# Designing a helical minibinder against a fungal SUMO-like domain

How does a helical binder grip a surface made largely of loops, where small nonpolar patches lie among charges of both signs? It has to cover those patches without stranding the nearby charges, which are costly to take out of water. This is the problem posed by the target, a Rad60/SUMO-like domain-containing protein from Kwoniella, of which the sequence here may be a single domain.

Target sequence: MSASDSDSEPELLIEIQPTDGKAQMPFKVLPTTKFSKIFTAYEDRLNVDKGSYKYMYNGARIHRDGDSTPKMSEFKIGRQYVVEANLEQLGG

Starting minibinder, 86 residues: SRAKARLRRMLVEFMRVVAPMERRLKRIAASGASEAAYKAYKARLERVAYRILRRIWRYLKRNGLSKDLYFRYMNEVRAEFEAAAQ

Predicted structure:
Amino acid sequence: MSASDSDSEPELLIEIQPTDGKAQMPFKVLPTTKFSKIFTAYEDRLNVDKGSYKYMYNGARIHRDGDSTPKMSEFKIGRQYVVEANLEQLGG
Amino acid sequence: SRAKARLRRMLVEFMRVVAPMERRLKRIAASGASEAAYKAYKARLERVAYRILRRIWRYLKRNGLSKDLYFRYMNEVRAEFEAAAQ
Repeated sequence: MSASDSDSEPELLIEIQPTDGKAQMPFKVLPTTKFSKIFTAYEDRLNVDKGSYKYMYNGARIHRDGDSTPKMSEFKIGRQYVVEANLEQLGG
Repeated sequence: SRAKARLRRMLVEFMRVVAPMERRLKRIAASGASEAAYKAYKARLERVAYRILRRIWRYLKRNGLSKDLYFRYMNEVRAEFEAAAQ
């Protein structure tokens, strides 16, 4: 009956770094947290439209509306994870 | 403090276990082994790593140590292991 004492799950530190001069922002999340949830929180904080950014890690796109999680992206366990946010411009 | 020092030692011990497993995972990827073999070893690495990290995070909570301190020490310890591997 010690579930509350043992319920602290290890978190990851994910930093979203935009290339358009907007604020970079850290997120402390569980490895099983969907990236879609993280990206929505980032976009809400910046007060920008959903879909304004294309998210990249190590040259590979993380689709905003997918079911992928940090665990599935082969993150080094316990290390900071940097995700690049590139503005999706009209016509580009 | 004694609690902060012990946290750091626990992270060093974590890396002693995980670093060789991460190196082996890299060798499996480089060897052209099957995707199944790679995924099986990665799953084992994750199970071992998160079992240890849960113990560390429980310690963090019980001793009132911050998540920011954990991330700072983890980054420092990983950098030390990477430097020693050169």

Every structure and outcome here is a computed prediction, and no binding has been measured.

The target site includes an acidic stretch around E9, P10 and E11, strand residues L12, L13 and K28, and a loop where I77 lies between the basic K76 and R79. The starting binder meets it with helices 2 and 3. Each variant makes one replacement in the working design, meaning the best design so far.

## E to L at position 22

Replacing E with L at position 22, in helix 1, is predicted to impair binding. The glutamate only grazes target I77, and the leucine finds no lasting partner. Elsewhere, binder F14 reaches target I77 and binder Y50 gains a hydrogen bond to target E9, but Y50 leaves target P31 and I77, and binder E82 loses its salt bridge to target K76. The cost may therefore be indirect. The starting design is retained.

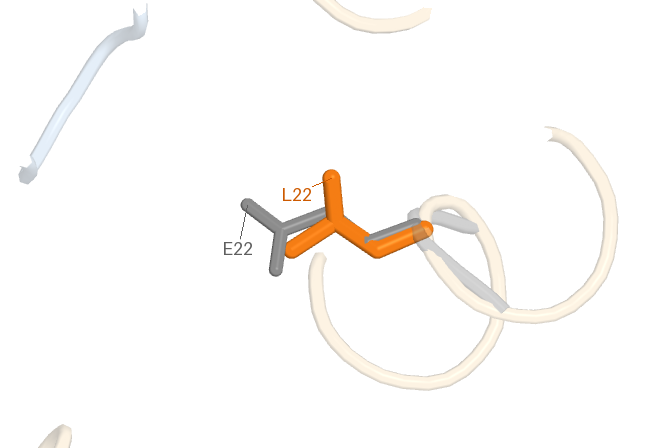
E to L at position 22, with the old binder laid onto the new pose, the old side chain gray and the new one orange; target residues, blue in close-ups, are too distant to be drawn here. Only one of the repeated predictions is pictured each time, with dashes for its possible hydrogen bonds; the description keeps to bonds found in a majority of the models.

## E to W at position 46

With E to W at position 46, in helix 2, the modelled interaction gets stronger. The glutamate hardly reaches target K71 and I77, whereas the tryptophan rests against both and against P31. Its broad ring plausibly covers nonpolar surface, including the lysine's carbon chain, that a carboxylate suits poorly. Binder E22 and L45 also gain contacts with target I77, while binder Y38 lets go of target E74. W46 enters the working design.

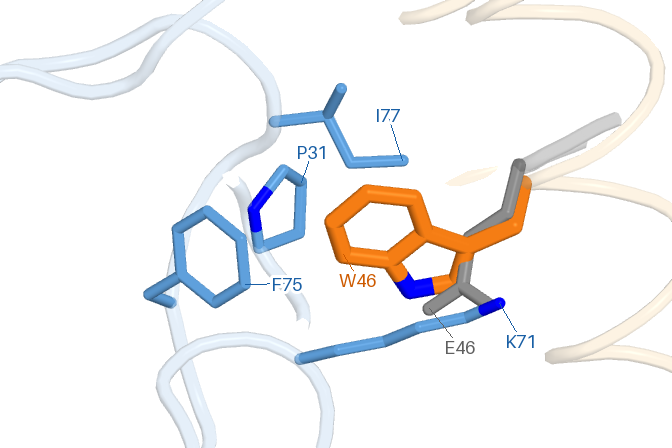
E to W at position 46, with target P31, K71, F75 and I77.

## A to E at position 49

The variant with A to E at position 49, in helix 2, ranks far higher. The alanine's nonpolar contact with target I77 gives way to a salt bridge with target K76. The pose shifts too: binder E22 also pairs with K76, binder K42 pairs with target E74, and binder Y50 hydrogen-bonds to target E9, while some contacts with target I77 and P31 disappear. An acid probably suits this basic loop, although the gain may reflect the whole rearrangement. E49 is carried forward.

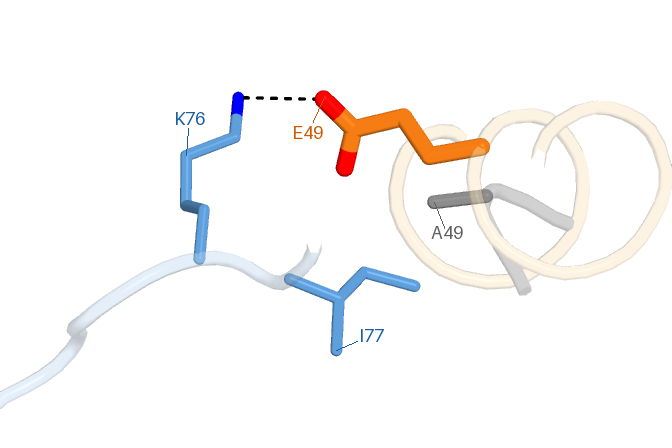
A to E at position 49, with target K76 and I77.

## R to Y at position 58

R to Y at position 58, in helix 2, leaves the ranking about unchanged. The arginine merely brushes target S8, and the tyrosine makes no consistent contact. Binder W57 also loses touch with S8, which suggests that little depends on this serine. The working design keeps R58.

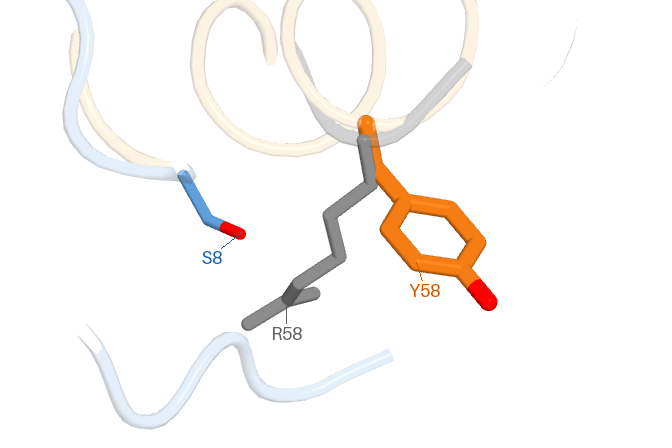
R to Y at position 58, with target S8.

## R to Q at position 54

After R to Q at position 54, in helix 2, predicted binding is much the same. A salt bridge to target E9 becomes a hydrogen bond, and contact with target P10 persists. A positive charge appears dispensable here. The replacement is not adopted.

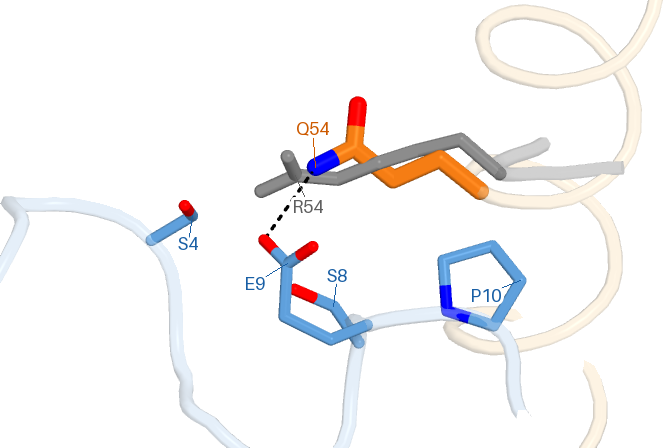
R to Q at position 54, with target S4, S8, E9 and P10.

## R to E at position 78

R to E at position 78, in helix 3, is predicted to improve binding. The arginine lies against target R79, bringing like charges together. Glutamate keeps the contact and forms a salt bridge, so the likely benefit is that repulsion turns into attraction. Binder F14 and E22 also engage R79, and binder K42 trades its salt bridge with target E74 for a hydrogen bond to the backbone of target S73. Binder E49 loses its pairing with target K76, and binder Y50 leaves target I77. E78 joins W46 and E49 in the working design.

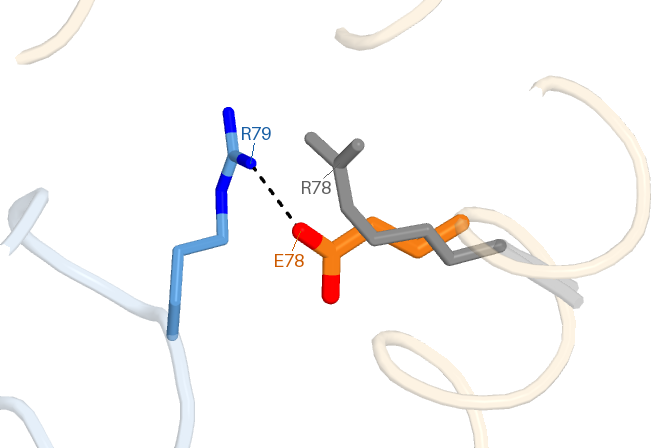
R to E at position 78, with target R79.

## F to L at position 71

With F to L at position 71, in helix 3, the modelled interaction gets much weaker. The phenylalanine spans target L12, L13, K28 and R79, touching both strands and loop. Leucine contacts only R79 and Q80, and binder K67 and D68 lose their hold on target K28. Being nonpolar is apparently insufficient, and the reach and flat shape of the ring may be what matter. F71 stays.

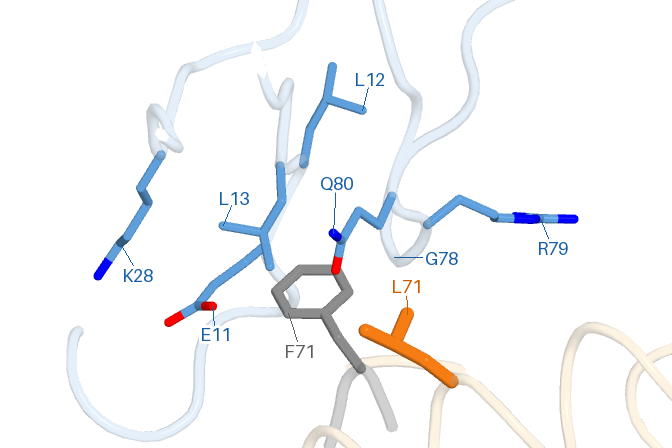
F to L at position 71, with target E11, L12, L13, K28, G78, R79 and Q80.

## W to Y at position 57

The variant with W to Y at position 57, in helix 2, ranks about level with the working design. Tryptophan lies over target P10 and E11. Tyrosine keeps those contacts, extends to S8 and E9, and hydrogen-bonds to E11. Either ring seems to cover this loop adequately, and the added contacts bring no evident advantage. W57 is retained.

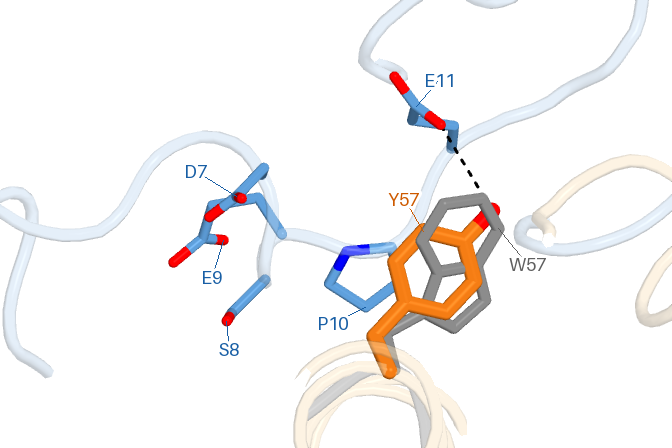
W to Y at position 57, with target D7, S8, E9, P10 and E11.

## F to Y at position 71

F to Y at position 71 is expected to give a far weaker binder. Tyrosine keeps target L13 and R79 and adds Q80, but loses L12 and K28. Binder E22, K42 and E49 also lose contacts with the target's basic loop region. The added hydroxyl may be hard to accommodate, displacing the ring. Leucine gives up L12 and K28 as well, which suggests that the fit against these target residues matters. The working design keeps F71.

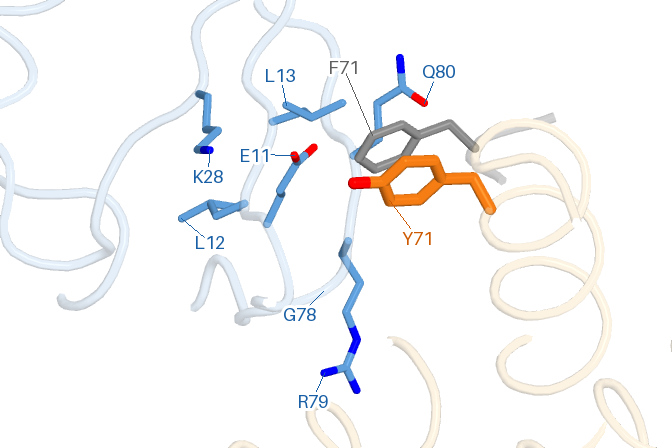
F to Y at position 71, with target E11, L12, L13, K28, G78, R79 and Q80.

## R to Y at position 54

R to Y at position 54 makes little difference to the modelled interaction. Tyrosine stays against target P10 but gives up E9, salt bridge included. Arginine, glutamine and tyrosine all touch P10 and rank alike, so this position's pairing with E9 seems to contribute little. R54 remains.

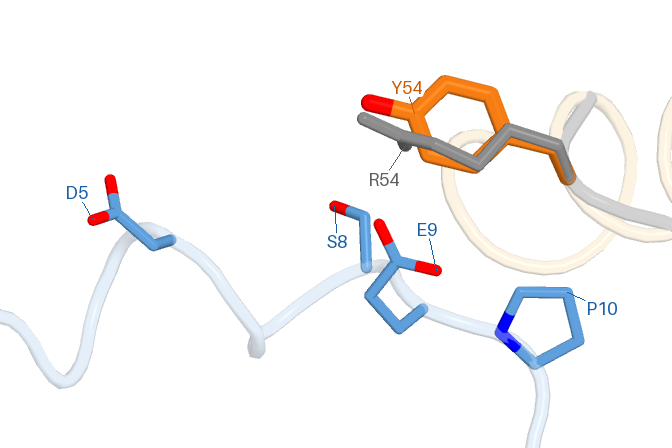
R to Y at position 54, with target D5, S8, E9 and P10.

## M to Y at position 74

The variant with M to Y at position 74, in helix 3, ranks lower. Methionine lies alongside target R79, and tyrosine keeps that contact while adding a hydrogen bond. Binder E49 and Y50 regain target K76 and I77 respectively, but binder F14 loses R79, K42 loses S73 and W46 loses I77. A rigid, bulkier ring may disturb an arrangement that flexible methionine allows. M74 is kept.

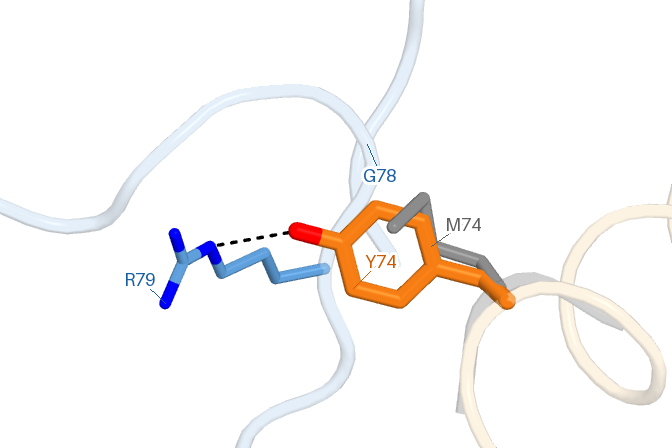
M to Y at position 74, with target G78 and R79.

## Y to D at position 50

Y to D at position 50, in helix 2, is predicted to impair binding. The tyrosine covers target E9 and P10 and hydrogen-bonds to E9. Aspartate instead forms a salt bridge with target K76, while binder E22 loses its own bridge to that lysine and binder K42 and W46 change partners. The new charge pair apparently cannot make up for leaving the acidic stretch. Y50 stays.

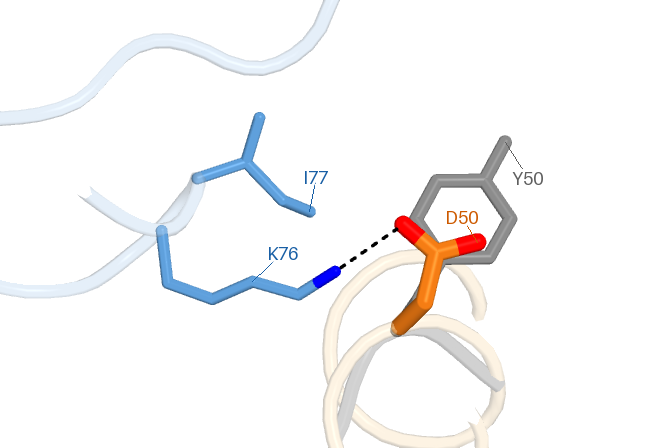
Y to D at position 50, with the old binder laid onto the new pose and target K76 and I77 drawn.

## F to Q at position 14

With F to Q at position 14, in helix 1, the modelled interaction gets weaker. Phenylalanine sits against target R79, which glutamine scarcely reaches. Aromatic rings make good partners for arginine, and losing this one probably outweighs the contacts gained elsewhere with target K76, I77 and G78. The working design retains F14.

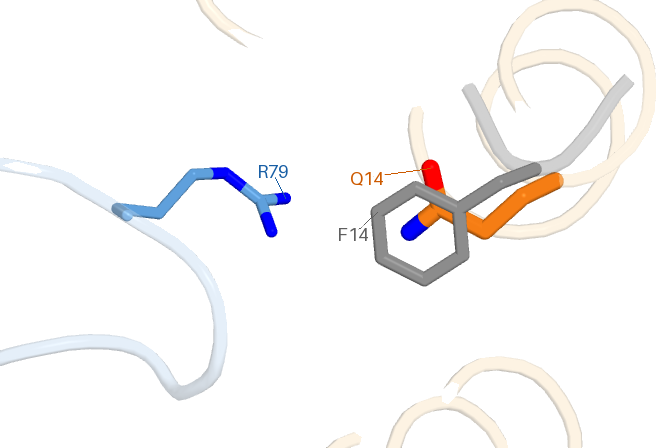
F to Q at position 14, with target R79.

## K to Q at position 61

The variant with K to Q at position 61, in helix 2, is expected to bind about as well as the working design. Lysine's salt bridge with target D7 is exchanged for a hydrogen bond to the backbone of target S4. One polar contact may simply stand in for the other. K61 is kept.

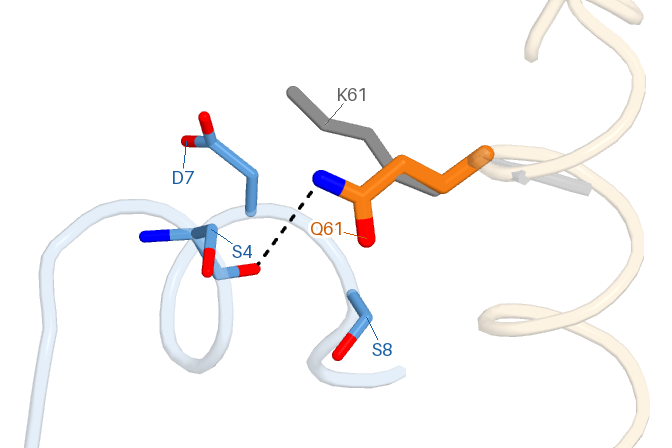
K to Q at position 61, with target S4, D7 and S8.

## E to L at position 22, in a changed background

Made alongside W46, E49 and E78, E to L at position 22 leaves predicted binding essentially unchanged. The glutamate now forms salt bridges with target K76 and R79, while leucine only leans on K76. Other contacts shift, including a new salt bridge between binder R54 and target D5. The contacts do not clearly explain why the replacement is tolerated here yet ranks lower in the starting design. E22 remains.

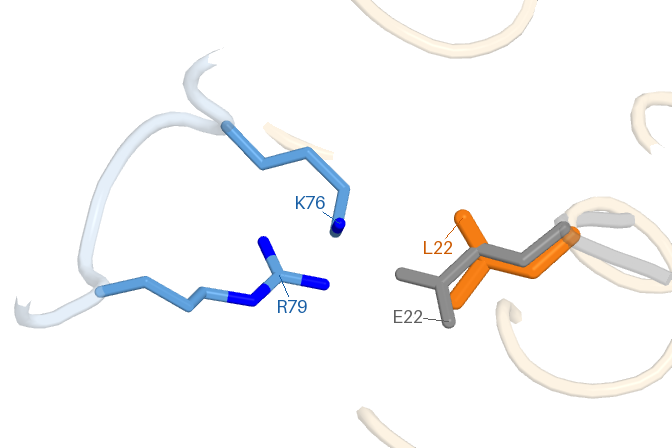
E to L at position 22, with target K76 and R79.

## Y to N at position 50

The variant with Y to N at position 50 ranks far lower. Asparagine touches target I77 and loses the tyrosine's contacts with E9 and P10. Binder F14 also separates from target R79, and binder W46 moves from target K71 to K76. Both asparagine and aspartate seem too short to do the tyrosine's job, and aspartate's salt bridge may explain its smaller penalty. The replacement is dropped.

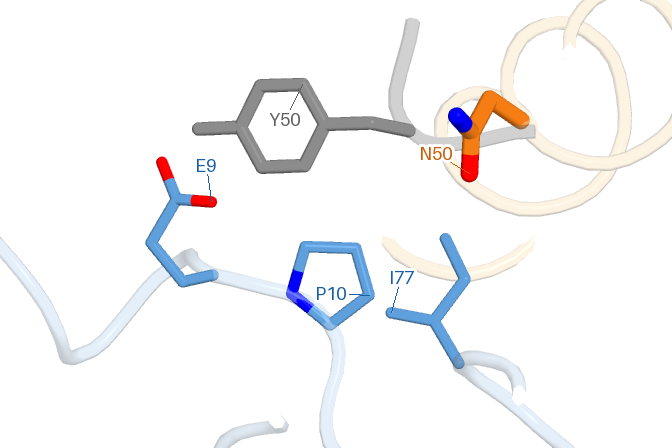
Y to N at position 50, with target E9, P10 and I77.

## The resulting design

The best design overall carries E to W at position 46, A to E at position 49 and R to E at position 78. It ranks far higher than the start, and its interface is predicted with confidence.

Final sequence: SRAKARLRRMLVEFMRVVAPMERRLKRIAASGASEAAYKAYKARLWRVEYRILRRIWRYLKRNGLSKDLYFRYMNEVEAEFEAAAQ

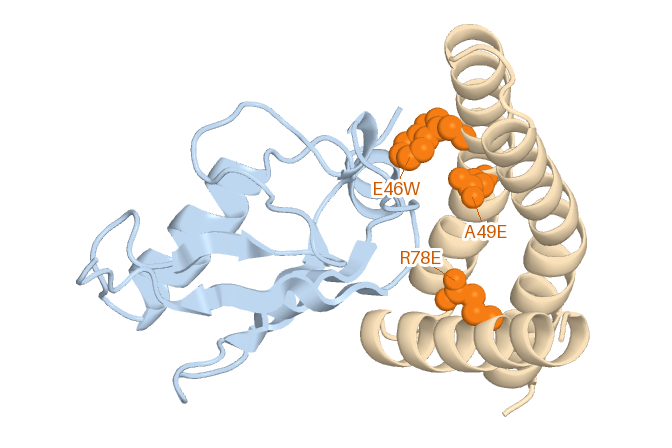
The whole final complex, with the target pale blue, the binder pale orange and the side chains that differ from the start as orange spheres.

## What this target wants from a binder

The predictions favor well-fitted aromatic side chains. Binder F71, against target L12, L13, K28 and R79, and binder Y50, against target E9 and P10, are the most sensitive positions tested. Binder W46 covers target P31, K71 and I77, while binder F14 and the flexible M74 lie against target R79.

They also favor acids facing the basic loop, at binder positions 49 and 78. In the final model both pair with target R79, and binder E22 bridges K76 and R79. Along the target's acidic stretch, binder positions 54, 57, 58 and 61 tolerate the replacements tried, though only aromatic residues are compared at 57.

The choices to avoid, according to the predictions, are leucine or tyrosine at 71, short polar residues at 50, glutamine at 14, tyrosine at 74 and a positive charge at 78. An added hydrogen bond or salt bridge is best judged together with the contacts it displaces.